# Designing a minibinder for a chromate resistance protein

Target, a chromate resistance protein from Chloroflexota: MKWVTRQNLHIDRTACAWLIRKYLDAEAVFVFVPKETDPETVEGHTFDFRGGEYSHEGKRCTFEVMLARHGLDADPALVEMGRILRDADVLPSRSRRPEAAGVDAVIRGFQRTAPDDHEKLRLTEPLYDALYAYCQMKLANQQPRPATPRPRLRLSRRPTTPE

Starting binder, 92 residues: MSVREAAKNYAELMMFLYINARDPELRRLWDRQMAEMRRIARTGDAELYRRYQGEHRRVLERYLRMPEFREKLRENPYYRGAAERLGIRYEQ

Predicted structure:
């Protein structure tokens, strides 16, 4: 399926593209159009357009809107990832999530090193894979564990990798 | 419900079928059907809606009753709401 967004990608649209390819459409083909393009003239599914199919709703970023719409907010690691990405996109220096500033810094680096938007998607894919896995580990460390006779210095275990 | 709202709900359910499809032929069909309803939702074209609505309803009632789609629909309030607004039967 063709997925269409504004060119010159940043955090929100690279993250949405990752979510689309990973969870919604493994056969996604991404098309990048000028900022001033009328979404009514676009052939394909629009995301992160003003007045488009997927956009910000209140305090939720487009990524968070996609989670809710597709029932992906049942995965608490995706929810946590969405919070980090929202903060990284909006106010990274004021986030209670220290990861937000780190993600923002790396994505800003890609603005200078990536030759085009397709390369930005290629470069951010393993970053977002790692961020998702990190969120799984972070939440696993917060879960109660069954009592076992183990050393106190033992690290928490993460769930078996799904897929 | 207006033609625009109805067509939007049909397009949403076609998206649900598309993202859950395994068959490439069905994915292509449902992508096309989704685009038809997205056009109607944008334009409000009542004649095109009357022309296409019956086939889209038949497709949705056929496939949303299949166990693999029905169980996923039950778990998704957003798409379940679209089916209920259109009166699409899926529990049988």
């Amino acid at each position: 399926m063709k997925w269409v967004t504004r060119q010159n990608l940043h955090i929100d649209r690279t993250a949405c593209a990752w979510l689309i390819r990973k969870y919604l459409d493994a056969e996604a083909v991404f098309v990048f159009v000028p900022k001033e393009t009328d979404p009514e003239t676009v052939e394909g599914h629009t995301f992160d357009f003003r007045g488009g199919e997927y956009s910000h709703e209140g305090k939720r970023c487009t990524f968070e809107v996609m989670l809710a719409r597709h029932g992906l907010d049942a995965d608490p690691a995706l929810v946590e990832m969405g919070r980090i990405l929202r903060d990284a996109d909006v106010l990274p220096s004021r986030s209670r999530r220290p990861e937000a500033a780190g993600v923002d810094a790396v994505i800003r680096g890609f603005q200078r090193t990536a030759p085009d938007d397709h390369e930005k998607l290629r470069l951010t894919e393993p970053l977002y894979d790692a961020l998702y896995a990190y969120c799984q580990m972070k939440l696993a460390n917060q879960q109660p564990r069954p009592a076992t006779p183990r050393p106190r210095l033992r690290l928490s275990r993460r769930p078996t990798t799904p897929e | 419900m207006s033609v625009r709202e109805a067509a939007k709900n049909y397009a949403e359910l076609m998206m649900f079928l598309y993202i859950n499809a395994r068959d490439p032929e069905l994915r292509r069909l449902w992508d096309r059907q989704m685009a038809e309803m997205r056009r109607i939702a944008r334009t409000g074209d009542a004649e095109l809606y009357r022309r296409y609505q019956g086939e889209h309803r038949r497709v949705l009632e056929r496939y949303l009753r299949m166990p693999e789609f029905r169980e996923k629909l039950r778990e998704n309030p957003y798409y379940r709401g679209a089916a209920e607004r259109l009166g699409i039967r899926y529990e049988q």

The site on the target combines strand residues Met1, Trp3 and His45 with helical Leu24, Arg69 and His70 and several acidic side chains. Binder helix 1 lays Met15, Tyr18 and Ile19 against it. Helix 2 reaches target Glu27, Glu40 and Glu53 with arginines, and helix 5 sets tyrosines against target Arg69 and His70.

All structures here are computed, and each outcome is a predicted shift in binding, with nothing measured. Every change is made in the binder, starting from the incumbent, the best design so far.

## Helices 1 and 2 and the target's strands

What happens with arginine in place of Lys8?

Prediction: The design is disfavored by the calculation. Lys8, on helix 1, has no stable target contact, and the arginine version cannot be placed reliably on the target. Contacts do not explain why this charge-preserving change is costly.

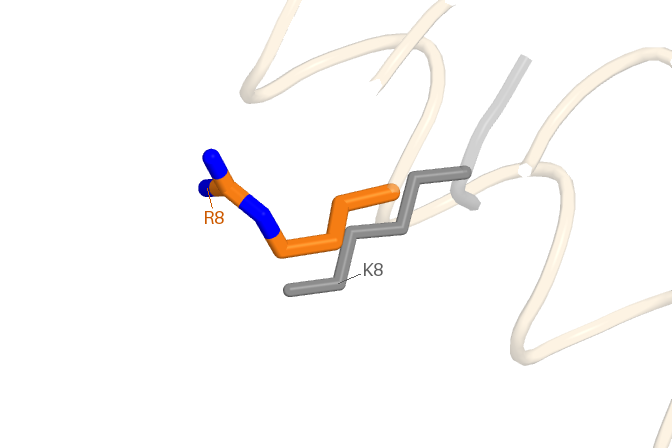
Arginine in place of Lys8, with the old side chain gray and the new one orange; target residues, blue in the close-ups, are too distant to appear here. Each close-up shows one of several predicted models, with close polar atoms joined by dashes; the description keeps to bonds found in a majority of the models.

What about tryptophan in place of Glu12, together with phenylalanine in place of Asp31?

Prediction: The pair is expected to reduce affinity greatly. Glu12 on helix 1 has no lasting partner, while Asp31 on helix 2 rests against target Met1. Both acids become bulky aromatics, but no dependable complex emerges to show which is at fault.

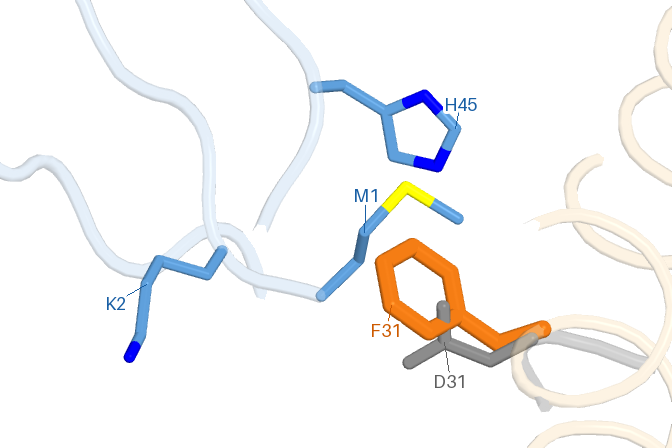
Phenylalanine in place of Asp31, overlaid on the incumbent's pose with target Met1, Lys2 and His45.

How does the binder fare with leucine in place of Met15 and aspartate in place of Met34?

Prediction: It is predicted to bind far better and becomes the incumbent. Leu15 keeps methionine's place against target Met1, Trp3 and His45. On helix 2, Met34 simply leaned on target His45, whereas Asp34 hydrogen-bonds to it and touches Met1. Binder Arg42 gains contact with target Thr41 and Glu43, although binder Arg27 loses its salt bridge to target Glu27 and binder Tyr79 its hydrogen bond to target His70.

Leucine may fill the patch with less flexibility to give up, and aspartate may suit histidine's polar ring. Neither change can take the credit alone.

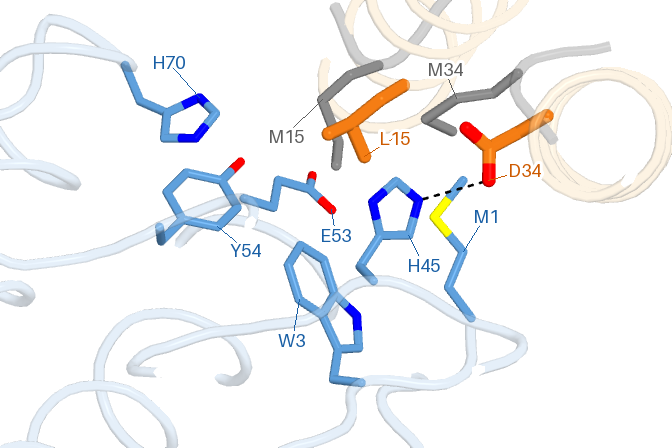
Leucine in place of Met15 and aspartate in place of Met34, with target Met1, Trp3, His45, Glu53, Tyr54 and His70.

## Around the acidic loops

What follows from arginine in place of Ala11, glutamate in place of Tyr52 and aspartate in place of Glu91?

Prediction: The calculation favors this design, and all three changes carry forward. Ala11 on helix 1 had no steady partner, but the longer, positive Arg11 hydrogen-bonds to the backbone of target Gly44 and forms a salt bridge with target Glu53. Binder Asp34 meanwhile loses its contacts. Positions 52 and 91 make no lasting contact before or after, so Arg11 is the likeliest contributor, though it is not tested alone.

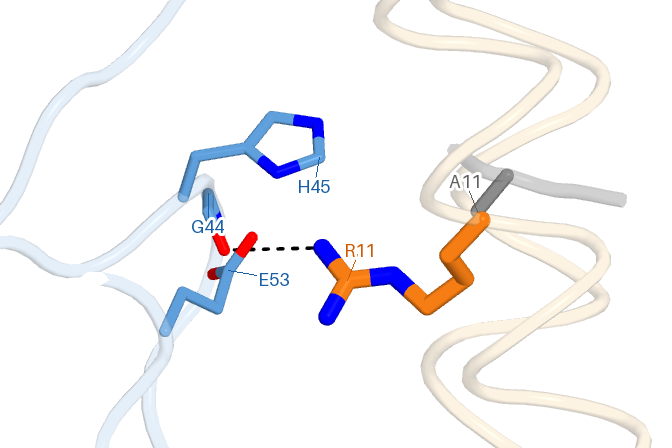
Arginine in place of Ala11, with target Gly44, His45 and Glu53.

Suppose we put tyrosine in place of Arg11, alanine in place of Ile19 and valine in place of Arg27?

Prediction: This design is strongly disfavored by the calculation. No trustworthy bound arrangement is found. In the incumbent, Arg11 engages target Gly44 and Glu53, Ile19 lies against target Leu24, and Arg27 only grazes target Glu27. Removing positive charge and nonpolar bulk could both hurt, in unknown shares.

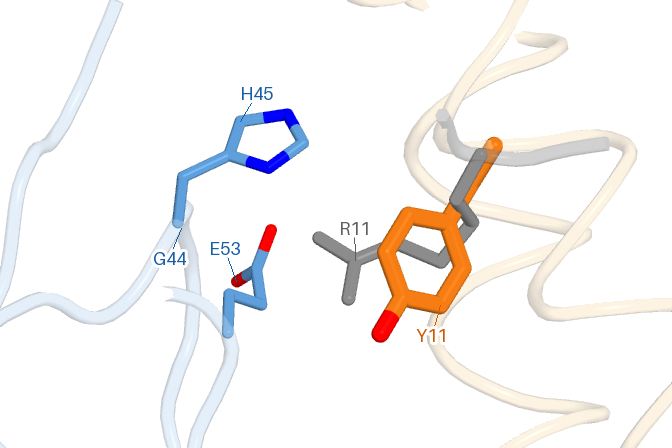
Tyrosine in place of Arg11, overlaid on the incumbent's pose with target Gly44, His45 and Glu53.

What does lysine in place of Arg42 do?

Prediction: It is expected to reduce affinity. Arg42 on helix 2 rests against target Glu40, while lysine only brushes Glu40 and Thr41. The salt bridge from binder Arg27 to target Glu27 returns without making up the difference. Since charge is unchanged, arginine's reach and broad, flat tip probably matter.

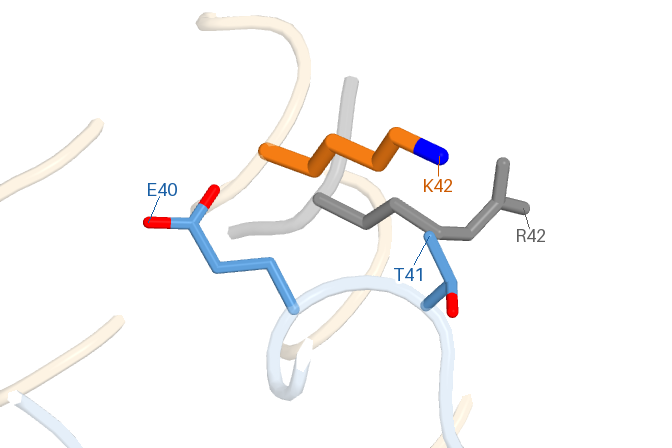
Lysine in place of Arg42, with target Glu40 and Thr41.

And serine in place of Leu15?

Prediction: The design is predicted to bind far worse. Leu15 nestles against target Met1, Trp3 and His45, and with serine the binder's placement becomes uncertain. A small polar side chain presumably cannot cover this largely nonpolar patch.

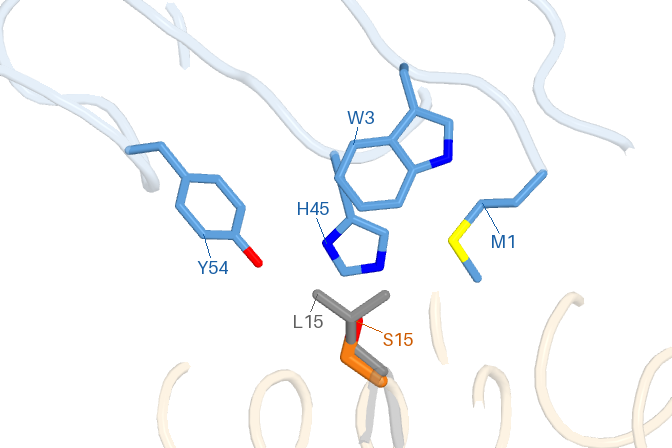
Serine in place of Leu15, overlaid on the incumbent's pose with target Met1, Trp3, His45 and Tyr54.

What comes of valine in place of Ile19, glutamine in place of Arg38 and glutamine in place of Tyr78?

Prediction: The calculation strongly disfavors the combination. Yet Val19 still meets target Leu24, and Gln78 keeps the packing and hydrogen bond with target Arg69. Gln38 stays against target Glu43 and adds hydrogen bonds to the backbone of target Val42 and Gly44. These contacts do not explain the loss; less buried surface or less positive charge might.

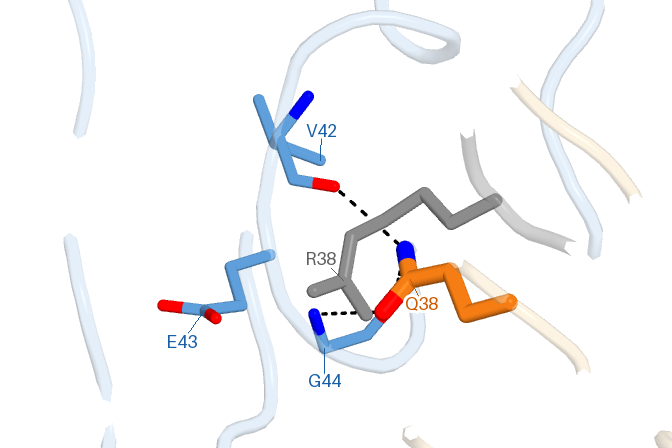
Glutamine in place of Arg38, with target Val42, Glu43 and Gly44.

## Around the target's amino terminus

What happens with glutamate in place of Asp31?

Prediction: The change is expected to enhance affinity, and this design becomes the incumbent. Asp31 by now only skims target Met1. Glutamate, one methylene longer, settles against it, and binder Asp34 again hydrogen-bonds to target His45 and also packs against it. Extra reach with the same charge seems to seat helix 2 better.

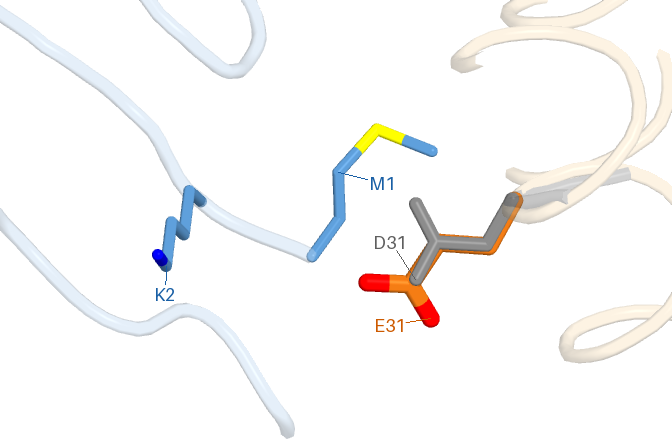
Glutamate in place of Asp31, with target Met1 and Lys2.

How do phenylalanine in place of Leu15 and glutamine in place of Tyr18 fare?

Prediction: The design is predicted to bind much worse. Phe15 keeps leucine's contacts with target Trp3 and His45 and adds His70. Gln18 touches target Met1 and hydrogen-bonds to His45, but gives up tyrosine's hydrogen bonds to target Asp25 and the Met1 backbone. Binder Arg11 and Asp34 also lose hydrogen bonds. The missing tyrosine, crowding by the larger ring at 15, or both could be responsible.

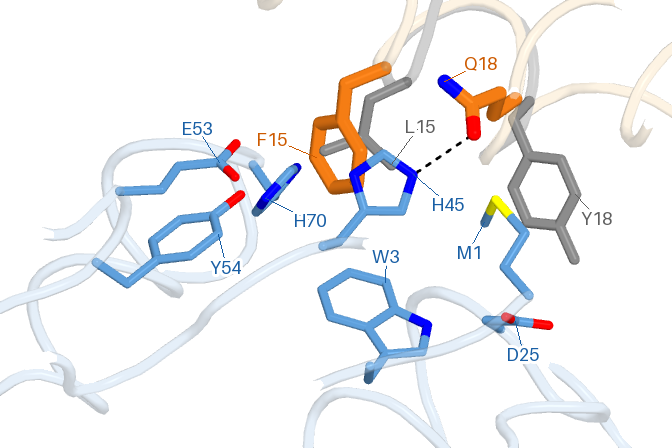
Phenylalanine in place of Leu15 and glutamine in place of Tyr18, with target residues including Met1, Trp3, Asp25, His45 and His70.

What about serine in place of Lys8 with phenylalanine in place of Glu31?

Prediction: A large reduction in affinity is expected. In this incumbent Lys8 forms a salt bridge with target Glu40, which short, neutral serine cannot replace. Phe31 lies against target Met1, as glutamate did. The salt bridge is the visible loss, but this design alone cannot apportion the cost.

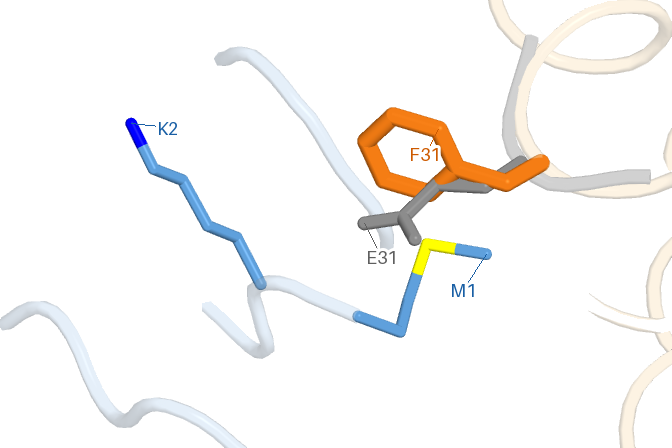
Phenylalanine in place of Glu31, with target Met1 and Lys2.

## Helix 5 and the rest of the binding face

Suppose we put isoleucine in place of Leu15 and alanine in place of Tyr79?

Prediction: The pair is heavily disfavored by the calculation. Ile15 still meets target Trp3 and His45, but alanine loses the tyrosine's packing against target Arg69 and His70. New links from binder Glu12 to target Arg69 and from binder Tyr78 to target Glu57 do not compensate. The lost ring is a plausible cause, though isoleucine's different branching may contribute.

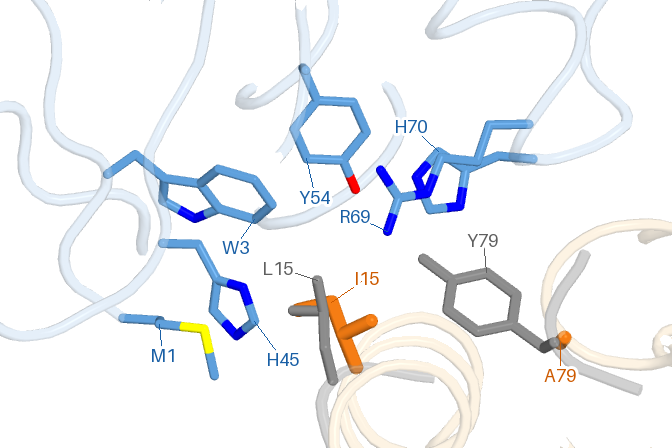
Isoleucine in place of Leu15 and alanine in place of Tyr79, with target Met1, Trp3, His45, Tyr54, Arg69 and His70.

What follows from arginine in place of Lys8, arginine in place of Glu25 and alanine in place of Leu48?

Prediction: This design is predicted to bind worse. Arg8 keeps the salt bridge to target Glu40, previously unengaged position 25 hydrogen-bonds to target Thr161, and position 48 remains without a target partner. The binder shifts, however, and its Glu31 and Asp34 lose hold of target Met1 and His45, respectively. That may outweigh the new hydrogen bond.

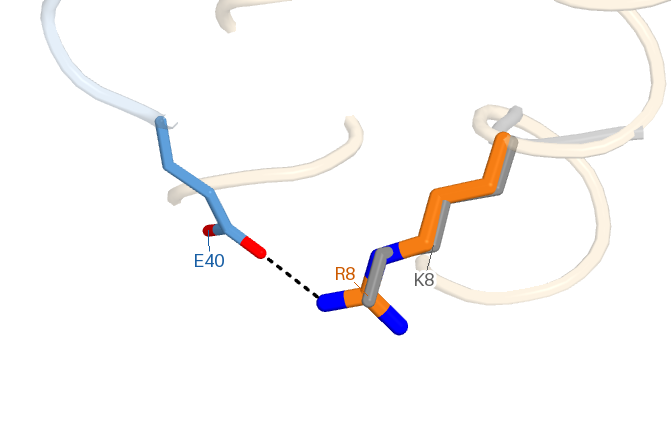
Arginine in place of Lys8, with target Glu40 and the incumbent overlaid on the new pose.

What does phenylalanine in place of Glu31 do by itself?

Prediction: It is expected to reduce affinity. Both side chains contact target Met1, so contacts offer no clear reason; a flexible acid may suit the amino terminus better than a rigid ring. The loss is smaller than when serine also replaced Lys8, suggesting that the serine added its own cost.

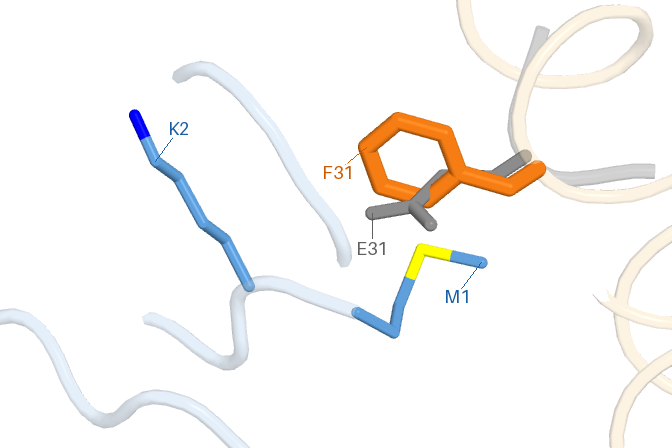
Phenylalanine in place of Glu31 as the sole change, with target Met1 and Lys2.

And aspartate in place of Tyr78?

Prediction: The calculation strongly disfavors it. Tyr78 on helix 5 lies against target Arg69, and aspartate keeps that contact while adding a salt bridge. An exposed ion pair must compete with water, so it may be worth less here than a broad aromatic face against the arginine.

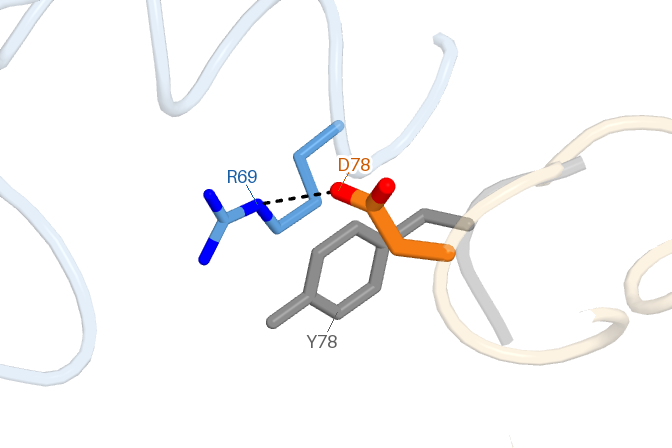
Aspartate in place of Tyr78, with target Arg69.

How does the binder fare with threonine in place of Ile19 and serine in place of Tyr79?

Prediction: It is predicted to bind far worse. Thr19 still touches target Leu24, but Ser79 no longer reaches target Arg69 or His70, and binder Tyr18 loses its hydrogen bond to the target's Met1 backbone. Both designs that shrink Tyr79 suffer badly, which points to its ring, although each carries another change.

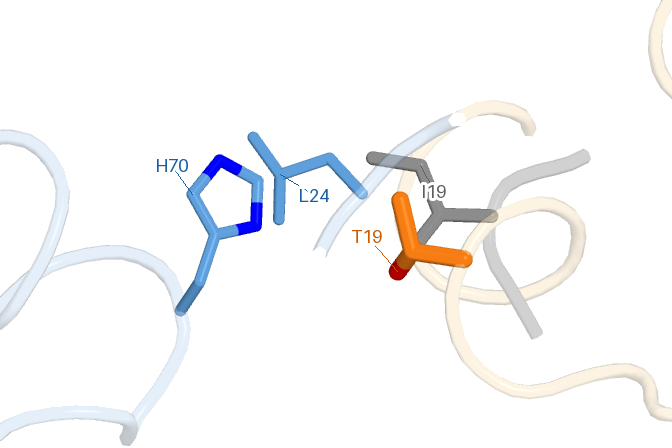
Threonine in place of Ile19, with target Leu24 and His70.

What happens with aspartate in place of Glu12?

Prediction: Expected affinity is essentially unchanged, and the incumbent stays. Glu12 sits near the like charge of target Glu53. The shorter aspartate avoids that encounter, but binder Lys8 loses its salt bridge to target Glu40. The effects may cancel, or both may be small.

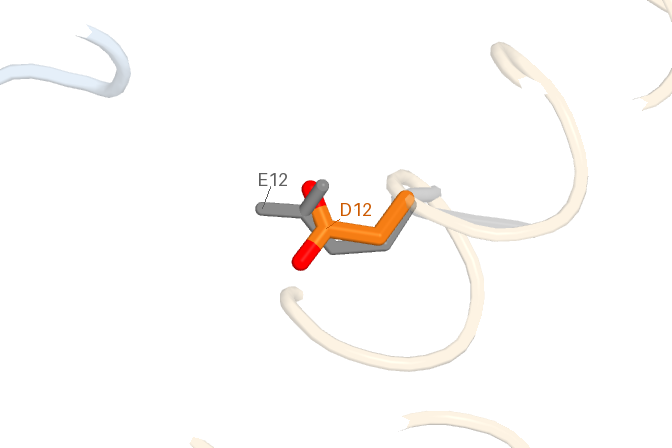
Aspartate in place of Glu12, with no target residue near enough to be drawn.

## The interface as a whole

The best design overall is the one that introduces Glu31: MSVREAAKNYRELMLFLYINARDPELRRLWERQDAEMRRIARTGDAELYRREQGEHRRVLERYLRMPEFREKLRENPYYRGAAERLGIRYDQ

It carries Arg11, Leu15, Glu31, Asp34, Glu52 and Asp91. It is predicted to bind far better than the starting binder, and its interface is modelled with confidence.

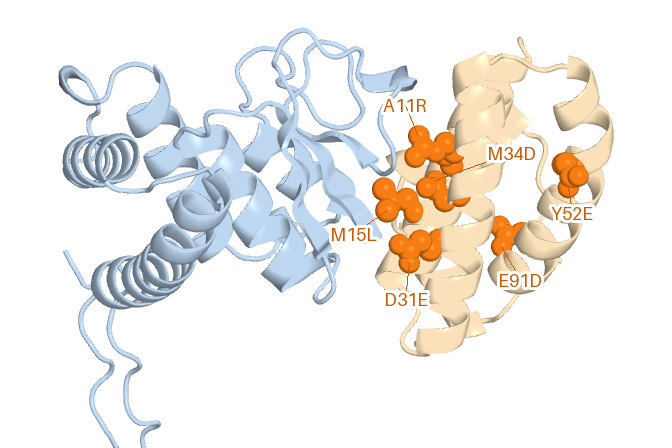
The final complex, with the target pale blue, the binder pale orange and side chains that differ from the start as orange spheres.

What does this target want from a binder? On helix 1, the predictions favor leucine at 15 against target Trp3 and His45, tyrosine at 18 bonded to target Asp25 and the Met1 backbone, and isoleucine at 19 against target Leu24. On helix 5 they favor tyrosines at 78 and 79 over target Arg69 and His70. The evidence for 18, 19 and 79 comes only from combined changes.

Around this packing, they favor long, positive side chains facing the acidic stretch from target Glu40 to Glu53: lysine at 8 and arginine at 11, 38 and 42. Helix 2 also does best with glutamate at 31 against target Met1 and aspartate at 34 bonded to target His45. Positions 11, 34 and 38 are likewise never changed alone.

The predictions argue against a small polar residue at 15, phenylalanine at 31, lysine at 42, and giving up the interface tyrosines, even for a new hydrogen bond or salt bridge.